# Nanobody variants against the arsenical resistance repressor ArsD

The target is the arsenical resistance operon trans-acting repressor ArsD from Bacillota.

Target sequence: MSKVEIYEPAMCCSTGVCGPGVDQELLRVATFLNELEGEGRKIIRYNLSSDPMAFVTNKEVNDIIANEGTEALPITVVDGEVRQKGTYPSNANFAEWAGMTREDIIKMVQKSQNTSSTGGCSCGGSGCC

Starting nanobody, numbered sequentially along the chain: EVQLVESGGGLVQPGGSLTLSCAASGSIYSILEMAWYRQAPGKKRELVAEIYSDGVINYMDSVKGRFTISRDNAKNSVYLQMNSLRAEDTAVYYCAALYLTRERRLLQHWGQGTLVTVSS

Co-folded model of the target and the binder:
């Protein structure tokens, strides 16, 4: 699979389930990436709050933030190349970069339908951000 | 060159209060974020509180309701008001800044730290 890294804005929680509201896009991304990780296909997420050095050390991400501001986030980097900015990639994009075949995707979808989404928000021991 | 100078640390009794200050100076075009981290002996450095230039503020869970971060943009300074201090708050507190240079490069810089000891 490709090396996929998502550089994300400062946020309370990567799952999108923070306080009384639910960010449906973040929930989609967190759920799908968790399913991919269960298949051994990890996509790396960097958060500006918890991982600032990742943003400092990646020259292209650094340049984008310096010139466009944090509104350019999220930024998705695939094999060292910026492939998307301003929005999260689709699940189809994630699956393609993860090296999933059509059969792999079908199997993963069937498996996740048999498993509840009890792996929900993972804001760790810190409060919701 | 950039400097971050912390002050306000010291020895305080449990339940007491301290205010930490940090002033940034040097070749800074703008500051995106200022933060307080702490490191207790034998522990990893951890984010305590941060404040972004757009007003976003984050706290670690164990300090919510006891600590308040604020900043003075005119002085490039950040403050941490620490109330209801506990023994587990004992650590070296570090100021950090994410900032843009005049050459439009995002960098992080750290202060030298100020010791806070909470002990009876």
């Amino acid at each position: 699979m490709s090396k996929v890294e998502i550089y994300e804005p400062a946020m309370c929680c990567s799952t999108g389930v923070c306080g009384p509201g639910v960010d449906q896009e973040l929930l989609r991304v967190a759920t799908f990436l968790n399913e991919l990780e269960g298949e051994g296909r990890k996509i790396i997420r960097y958060n500006l709050s918890s991982d600032p050095m990742a943003f400092v050390t990646n020259k292209e991400v650094n340049d984008i933030i310096a010139n466009e501001g944090t509104e350019a986030l999220p930024i998705t980097v695939v094999d060292g190349e910026v492939r998307q900015k301003g929005t999260y990639p689709s699940n189809a994009n994630f699956a393609e970069w993860a090296g999933m075949t059509r059969e792999d995707i079908i199997k993963m979808v069937q498996k996740s339908q048999n498993t509840s989404s009890t792996g929900g928000c993972s804001c760790g021991g810190s409060g919701c951000c | 060159e950039v400097q971050l100078v912390e002050s306000g640390g010291g020895l305080v009794q449990p339940g007491g209060s301290l205010t930490l200050s940090c002033a940034a100076s040097g070749s800074i075009y703008s500051i995106l974020e200022m933060a307080w981290y702490r490191q207790a002996p034998g522990k990893k450095r951890e984010l305590v509180a941060e404040i972004y230039s757009d007003g976003v503020i984050n706290y670690m869970d164990s300090v919510k309701g006891r600590f308040t971060i604020s900043r003075d943009n005119a002085k490039n300074s950040v403050y941490l008001q620490m109330n209801s201090l506990r023994a587990e708050d004992t650590a070296v507190y570090y100021c950090a800044a994410l900032y843009l240079t005049r050459e439009r490069r995002l960098l992080q810089h750290w202060g030298q730290g100020t010791l806070v000891t909470v002990s009876s």

Every structure and binding outcome here is a computed prediction, and none comes from measurement.

## CDR3 and its partner loops at the target's helical face

Step 1 substitutes E33L in the binder's CDR1 and R104G in its CDR3. E33 has no stable contact with the target, while R104 grazes target A66 and N67. The pair is evaluated for its effect on binding, and the prediction is unfavorable. The variant cannot be placed reliably on the target, so neither substitution can be singled out. The starting design remains the baseline.

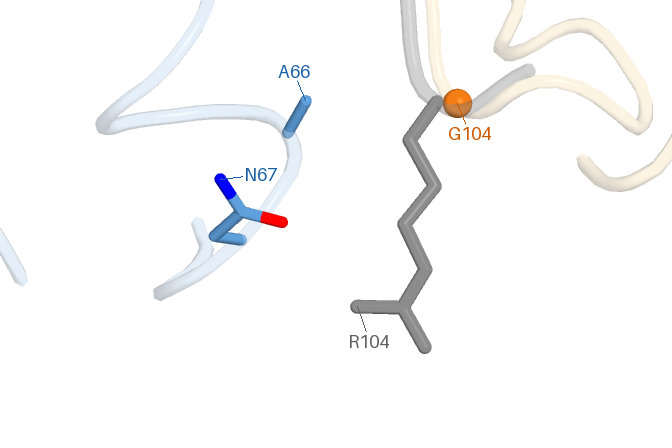
R104G near target A66 and N67, with the variant overlaid on the earlier design's pose and the old side chain in gray, the new one in orange and target residues in blue. These views use one predicted model apiece and draw its polar contacts as dashes; the description keeps to bonds found in a majority of the models.

Step 2 combines Y52Q and L106H. Binder Y52, in CDR2, rests against target A10 and L48 and hydrogen-bonds to the L48 backbone. Binder L106, in CDR3, lies against target I65 and uses its own backbone to bond to target N62. The model suggests that affinity ends up lower than before. No dependable binding geometry emerges, perhaps because both substitutions put more polar groups against nonpolar surfaces.

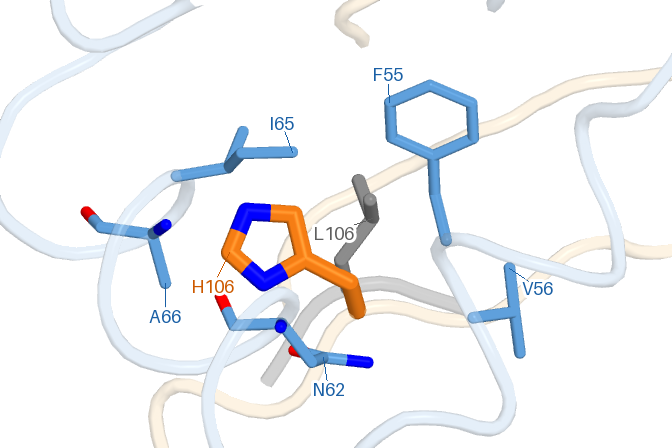
L106H overlaid on the earlier pose, with target F55, V56, N62, I65 and A66.

Step 3 makes R104D alone, replacing the arginine that skims target A66 and N67. Carrying it, the nanobody is predicted to be a weaker binder than the baseline. Its placement is uncertain, but the single substitution suggests that R104 matters more than its light contacts imply. Aspartate lacks arginine's reach and positive charge, and may be repelled by the nearby target D63.

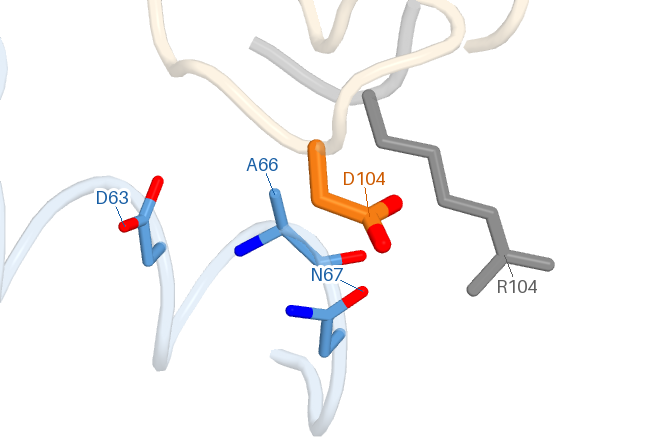
R104D overlaid on the earlier pose, with target D63, A66 and N67.

Step 4 introduces L32D in CDR1 and R105D in CDR3. Binder L32 sits against target T70, and R105 brushes target V56, N62 and A66. With both substitutions, the binder is expected to bind less tightly. The complex is too uncertain to assign new contacts. Lost leucine packing or added negative charge could be responsible.

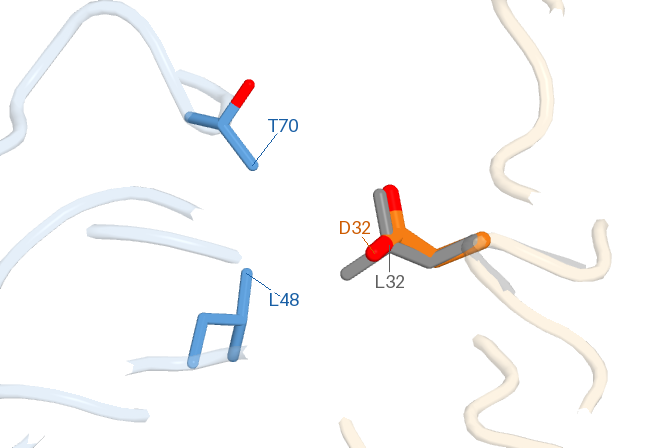
L32D overlaid on the earlier pose, with target L48 and T70.

Step 5 alters neighboring CDR3 residues with L107I and Q108Y. L107 only just reaches target V56, whereas Q108 rests on target M53. This variant is predicted to bind less tightly than the baseline. It has no reliable placement, so contacts do not explain the result.

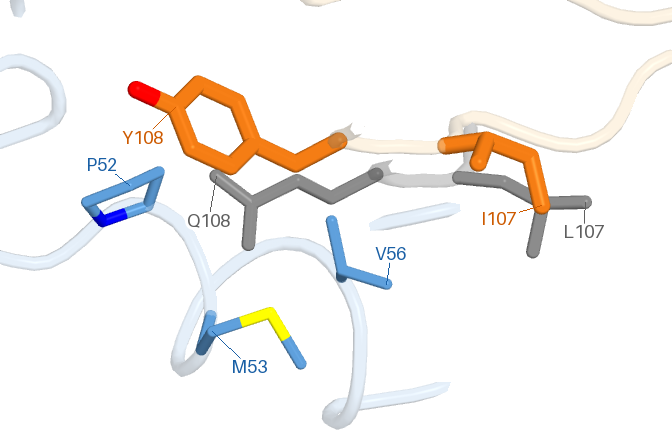
Q108Y and L107I with target P52, M53 and V56.

## CDR2 and CDR3 around target L48 and S49

Step 6 pairs E50H with L107G. Binder E50, in CDR2, contacts and hydrogen-bonds to target S49, and L107 grazes target V56. Evaluated for binding, the pair draws an unfavorable prediction. The model settles on no clear arrangement. Histidine may fit poorly beside target S49, or glycine may make CDR3 too flexible.

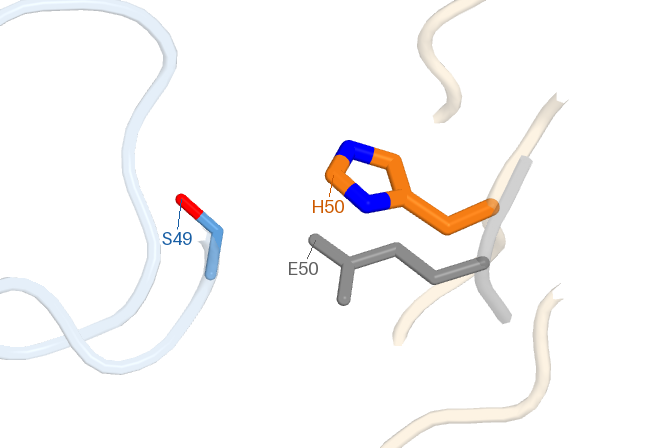
E50H with target S49.

Step 7 applies E50Q and R104M, changing the binder's hydrogen-bond partner for target S49 and the arginine near target A66 and N67. The model suggests that these leave affinity below the baseline's. New contacts cannot be read with confidence. Both substitutions keep a fairly long side chain but remove its charge, so an electrostatic cost at either site is plausible.

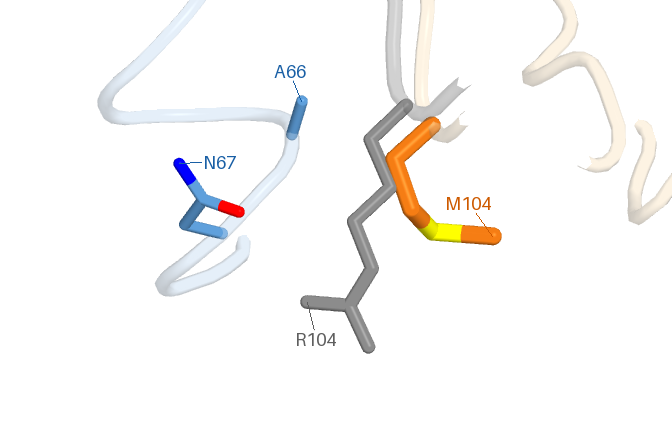
R104M overlaid on the earlier pose, with target A66 and N67.

Step 8 makes L98M and L106P in CDR3. L98 lightly meets target L48, P52 and V56, while L106 contacts target I65 and bonds through its backbone to target N62. Carrying both, the nanobody is predicted to be a weaker binder than the baseline. Its position on the target is unresolved. Proline has no backbone amide hydrogen and restricts loop shape, which could disturb the bond to N62, although L98M may also contribute.

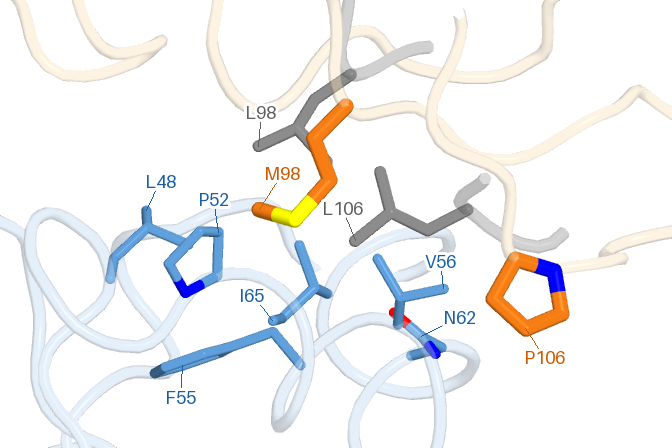
L106P and L98M with target L48, P52, F55, V56, N62 and I65.

Step 9 substitutes N58Y and Y59F in CDR2. N58 has marginal contact with target A10, S49 and C129, and Y59 with C129 alone. With this pair, the binder is expected to hold the target less tightly. No trustworthy complex is available to explain why, and the starting design is still the baseline.

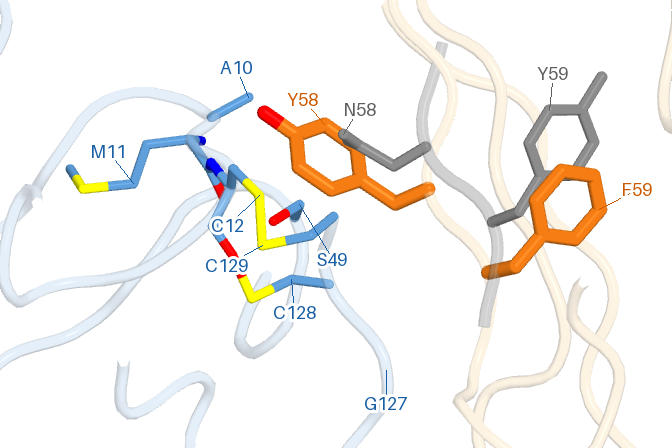
N58Y and Y59F with target A10, M11, C12, S49 and G127 to C129.

Step 10 makes Y52F, removing the hydroxyl from the binder tyrosine that lies against target A10 and L48 and bonds to the L48 backbone. The variant is predicted to bind more tightly than the baseline. F52 loses the hydrogen bond but keeps the packing, and binder L106 gains contact with target F55 and V56. The bond may have repaid too little of the cost of burying the hydroxyl, or held the binder where CDR3 could not seat fully. Y52F is carried forward.

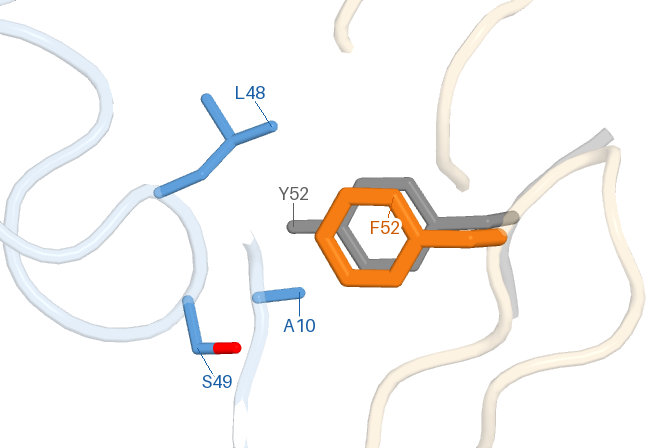
Y52F with target A10, L48 and S49.

## Binder position 52 and the CDR3 segment beside target A66

Step 11 adds R104E and L107I to the new baseline. R104 skims target A66 and N67, and L107 skims target V56. The computed call on binding is strongly unfavorable. The binder cannot be placed with confidence. Charge reversal at position 104 is a plausible cause, as with R104D, but its effect is not separated from that of L107I.

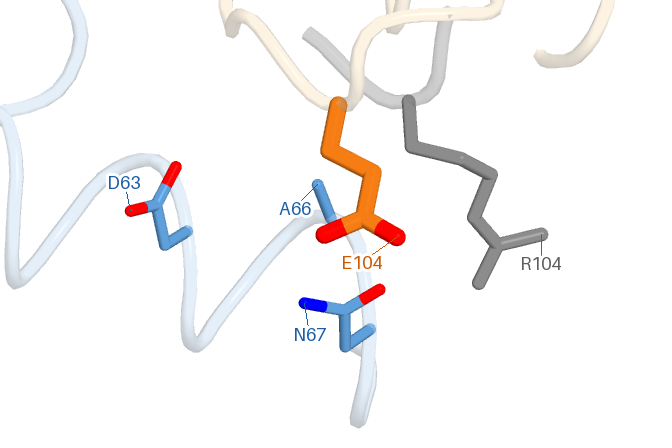
R104E overlaid on the earlier pose, with target D63, A66 and N67.

Step 12 combines F52I and R105Y. Binder F52 rests against target A10 and L48, while R105 brushes target N62 and A66. The model suggests that affinity falls far below its previous level. Without a dependable geometry, it is unclear whether the branched isoleucine, the replacement of arginine or both are responsible.

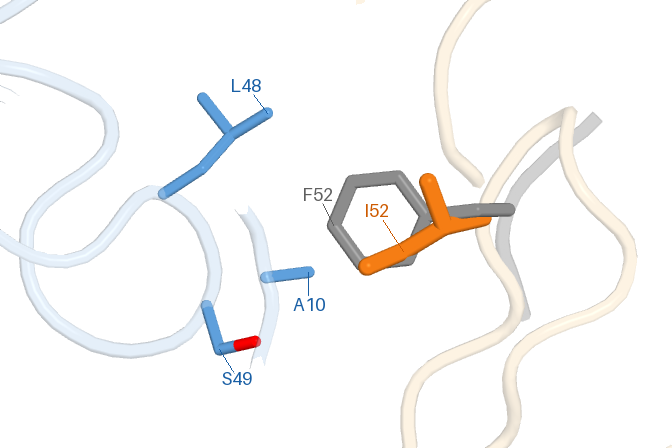
F52I overlaid on the earlier pose, with target A10, L48 and S49.

Step 13 introduces R104L and L106A. R104 grazes target A66 and N67, and L106 nestles among target F55, V56 and I65, with its backbone bonded to target N62. Carrying these substitutions, the nanobody is modelled as a much weaker binder than the baseline. No clear binding mode appears. Alanine is likely too small to cover the hydrophobic patch, and losing the arginine may add to the cost.

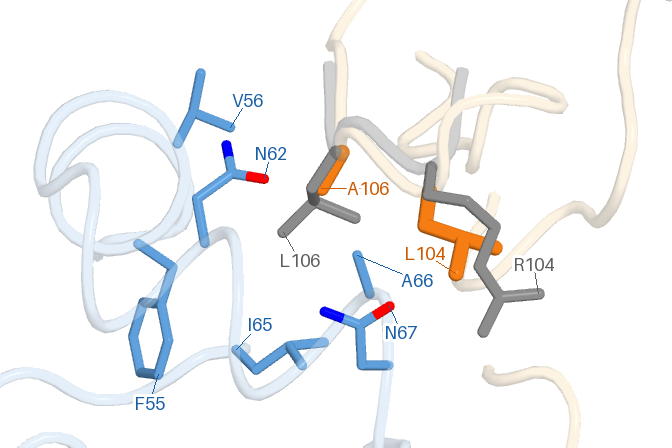
L106A and R104L overlaid on the earlier pose, with target F55, V56, N62, I65, A66 and N67.

Step 14 makes F52M in CDR2 and L100I in CDR3. F52 contacts target A10 and L48, and L100 lies against target A66. With the pair, the binder is expected to bind more tightly. M52 now meets target A10 and S49, while I100 stays on A66. Methionine's flexibility or isoleucine's different shape could improve the fit, but this step cannot distinguish them. Both substitutions enter the baseline.

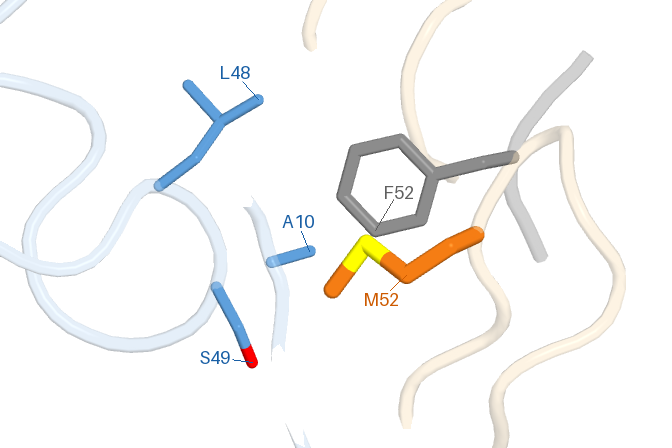
F52M with target A10, L48 and S49.

Step 15 substitutes N58S and L106S. Binder N58 only just reaches target S49, whereas L106 covers target F55, V56 and I65 and keeps its backbone bond to target N62. This variant is predicted to bind far less tightly than the baseline.

The binder adopts a different pose, in which its S58 contacts and hydrogen-bonds to target Q113. Binder S106 rests against target E96, bonds through its backbone to target R83 and W97, and also bonds to W97 through its side chain. These polar contacts apparently do not make up for the original interface, which may depend on a hydrophobic residue at position 106.

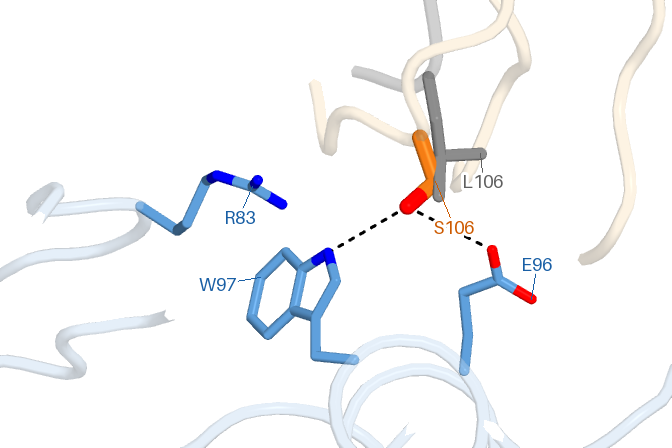
L106S with target R83, E96 and W97, with the old binder overlaid on the new pose.

Step 16 makes I100L alone, returning the binder residue against target A66 to leucine while keeping M52. Evaluated for binding, the substitution receives a strongly unfavorable prediction. L100 still contacts A66 and binder M52 gains target L48, but binder R104 loses its packing against A66. This isolates a benefit of isoleucine in the M52 background. Its branching close to the backbone may shape CDR3 so that R104 lies against the target helix. The baseline keeps I100.

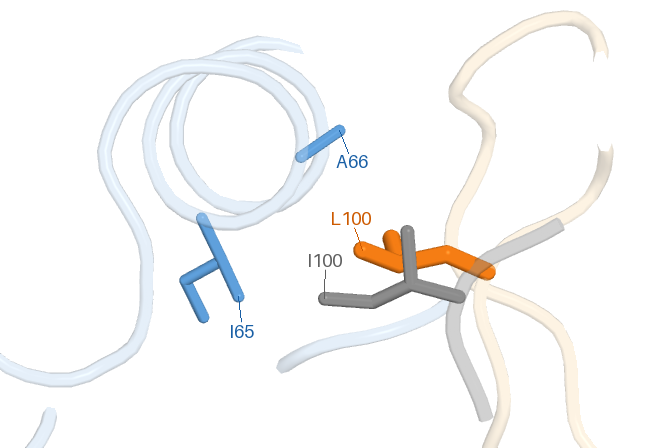
I100L with target I65 and A66.

## CDR2 and the target loops at A10 and S49

Step 17 introduces E50S and M52S. Binder E50 contacts and hydrogen-bonds to target S49, and M52 lies against target A10 and S49. The model suggests that the pair leaves affinity higher than before.

The serines themselves make little contact, with S50 grazing target S49 and S52 grazing target A10. However, binder E33 now contacts and hydrogen-bonds to S49, and binder V56 settles against A10. Smaller side chains probably make room for these neighbors to reach the target, though neither substitution can be credited alone. Both are carried forward.

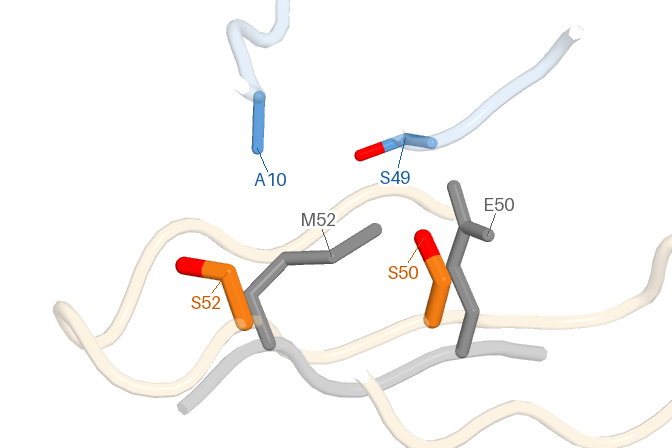
M52S and E50S with target A10 and S49.

Step 18 pairs N58I with R104N. Binder N58 brushes target M11, C12 and S49, while R104 now lies against target A66 and hydrogen-bonds to its backbone. Carrying both, the nanobody is expected to be a far weaker binder than the baseline. Its placement is unreliable. Asparagine is shorter than arginine and uncharged, so it may fail to hold A66, although a cost from N58I cannot be excluded.

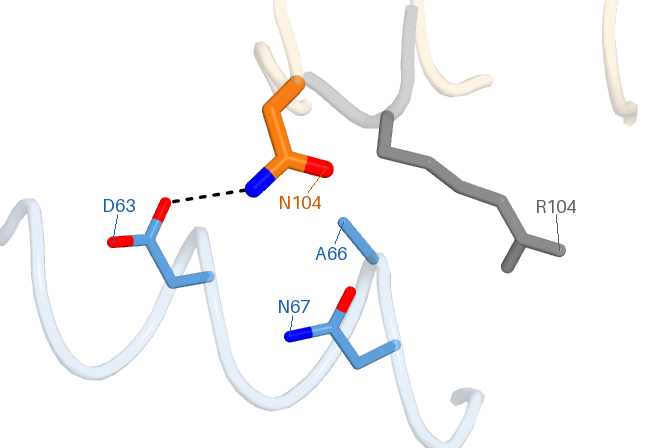
R104N with target D63, A66 and N67.

## The whole interface

The best design overall is the step 17 variant, which differs from the start by E50S, Y52S and L100I. Its predicted binding ranks far above that of the starting design, and its interface is modelled with confidence.

Final sequence: EVQLVESGGGLVQPGGSLTLSCAASGSIYSILEMAWYRQAPGKKRELVASISSDGVINYMDSVKGRFTISRDNAKNSVYLQMNSLRAEDTAVYYCAALYITRERRLLQHWGQGTLVTVSS

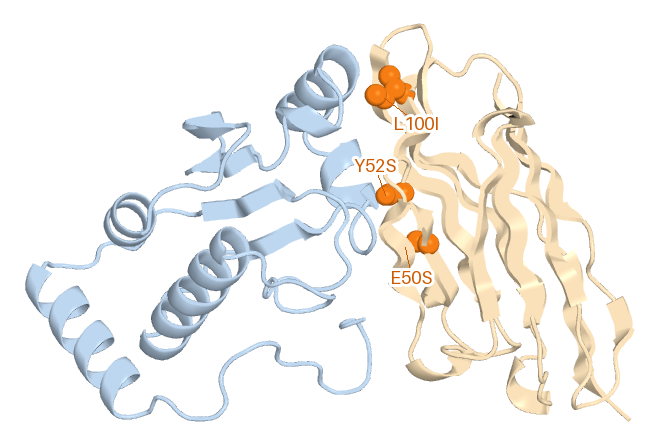
The whole final complex, with the target in pale blue, the binder in pale orange and the side chains that differ from the start as orange spheres.

The predictions favor a binder that lays hydrophobic CDR3 side chains across the target's helical face. Binder L106 covers target F55, V56, N62 and I65 and bonds to N62 through its backbone. Binder L98 meets target L48 and P52, and Q108 flanks the patch at target P52 and M53. Beside target A66, isoleucine is favored over leucine at binder position 100, together with a long, positively charged arginine at 104 that reaches the A66 backbone.

At the target's loops, the predictions favor small serines at binder positions 50 and 52 together. In that setting, binder E33 supplies the hydrogen bond to target S49, and binder V56 offers a nonpolar surface to target A10 and M11. Binder L32 rests on target T70. In the binder's framework, D61 contacts target S126, and K64 contacts target C129 and bonds to the C128 backbone, although no step tests either framework position.

The predictions most directly disfavor aspartate at binder position 104 and, in the M52 background, leucine at 100. More broadly, every variant that replaces R104 or L106 is predicted to bind more weakly, as is every variant that alters N58, R105 or L107. Apart from R104D, those results come from paired substitutions, so they support keeping these residues without showing how much each contributes.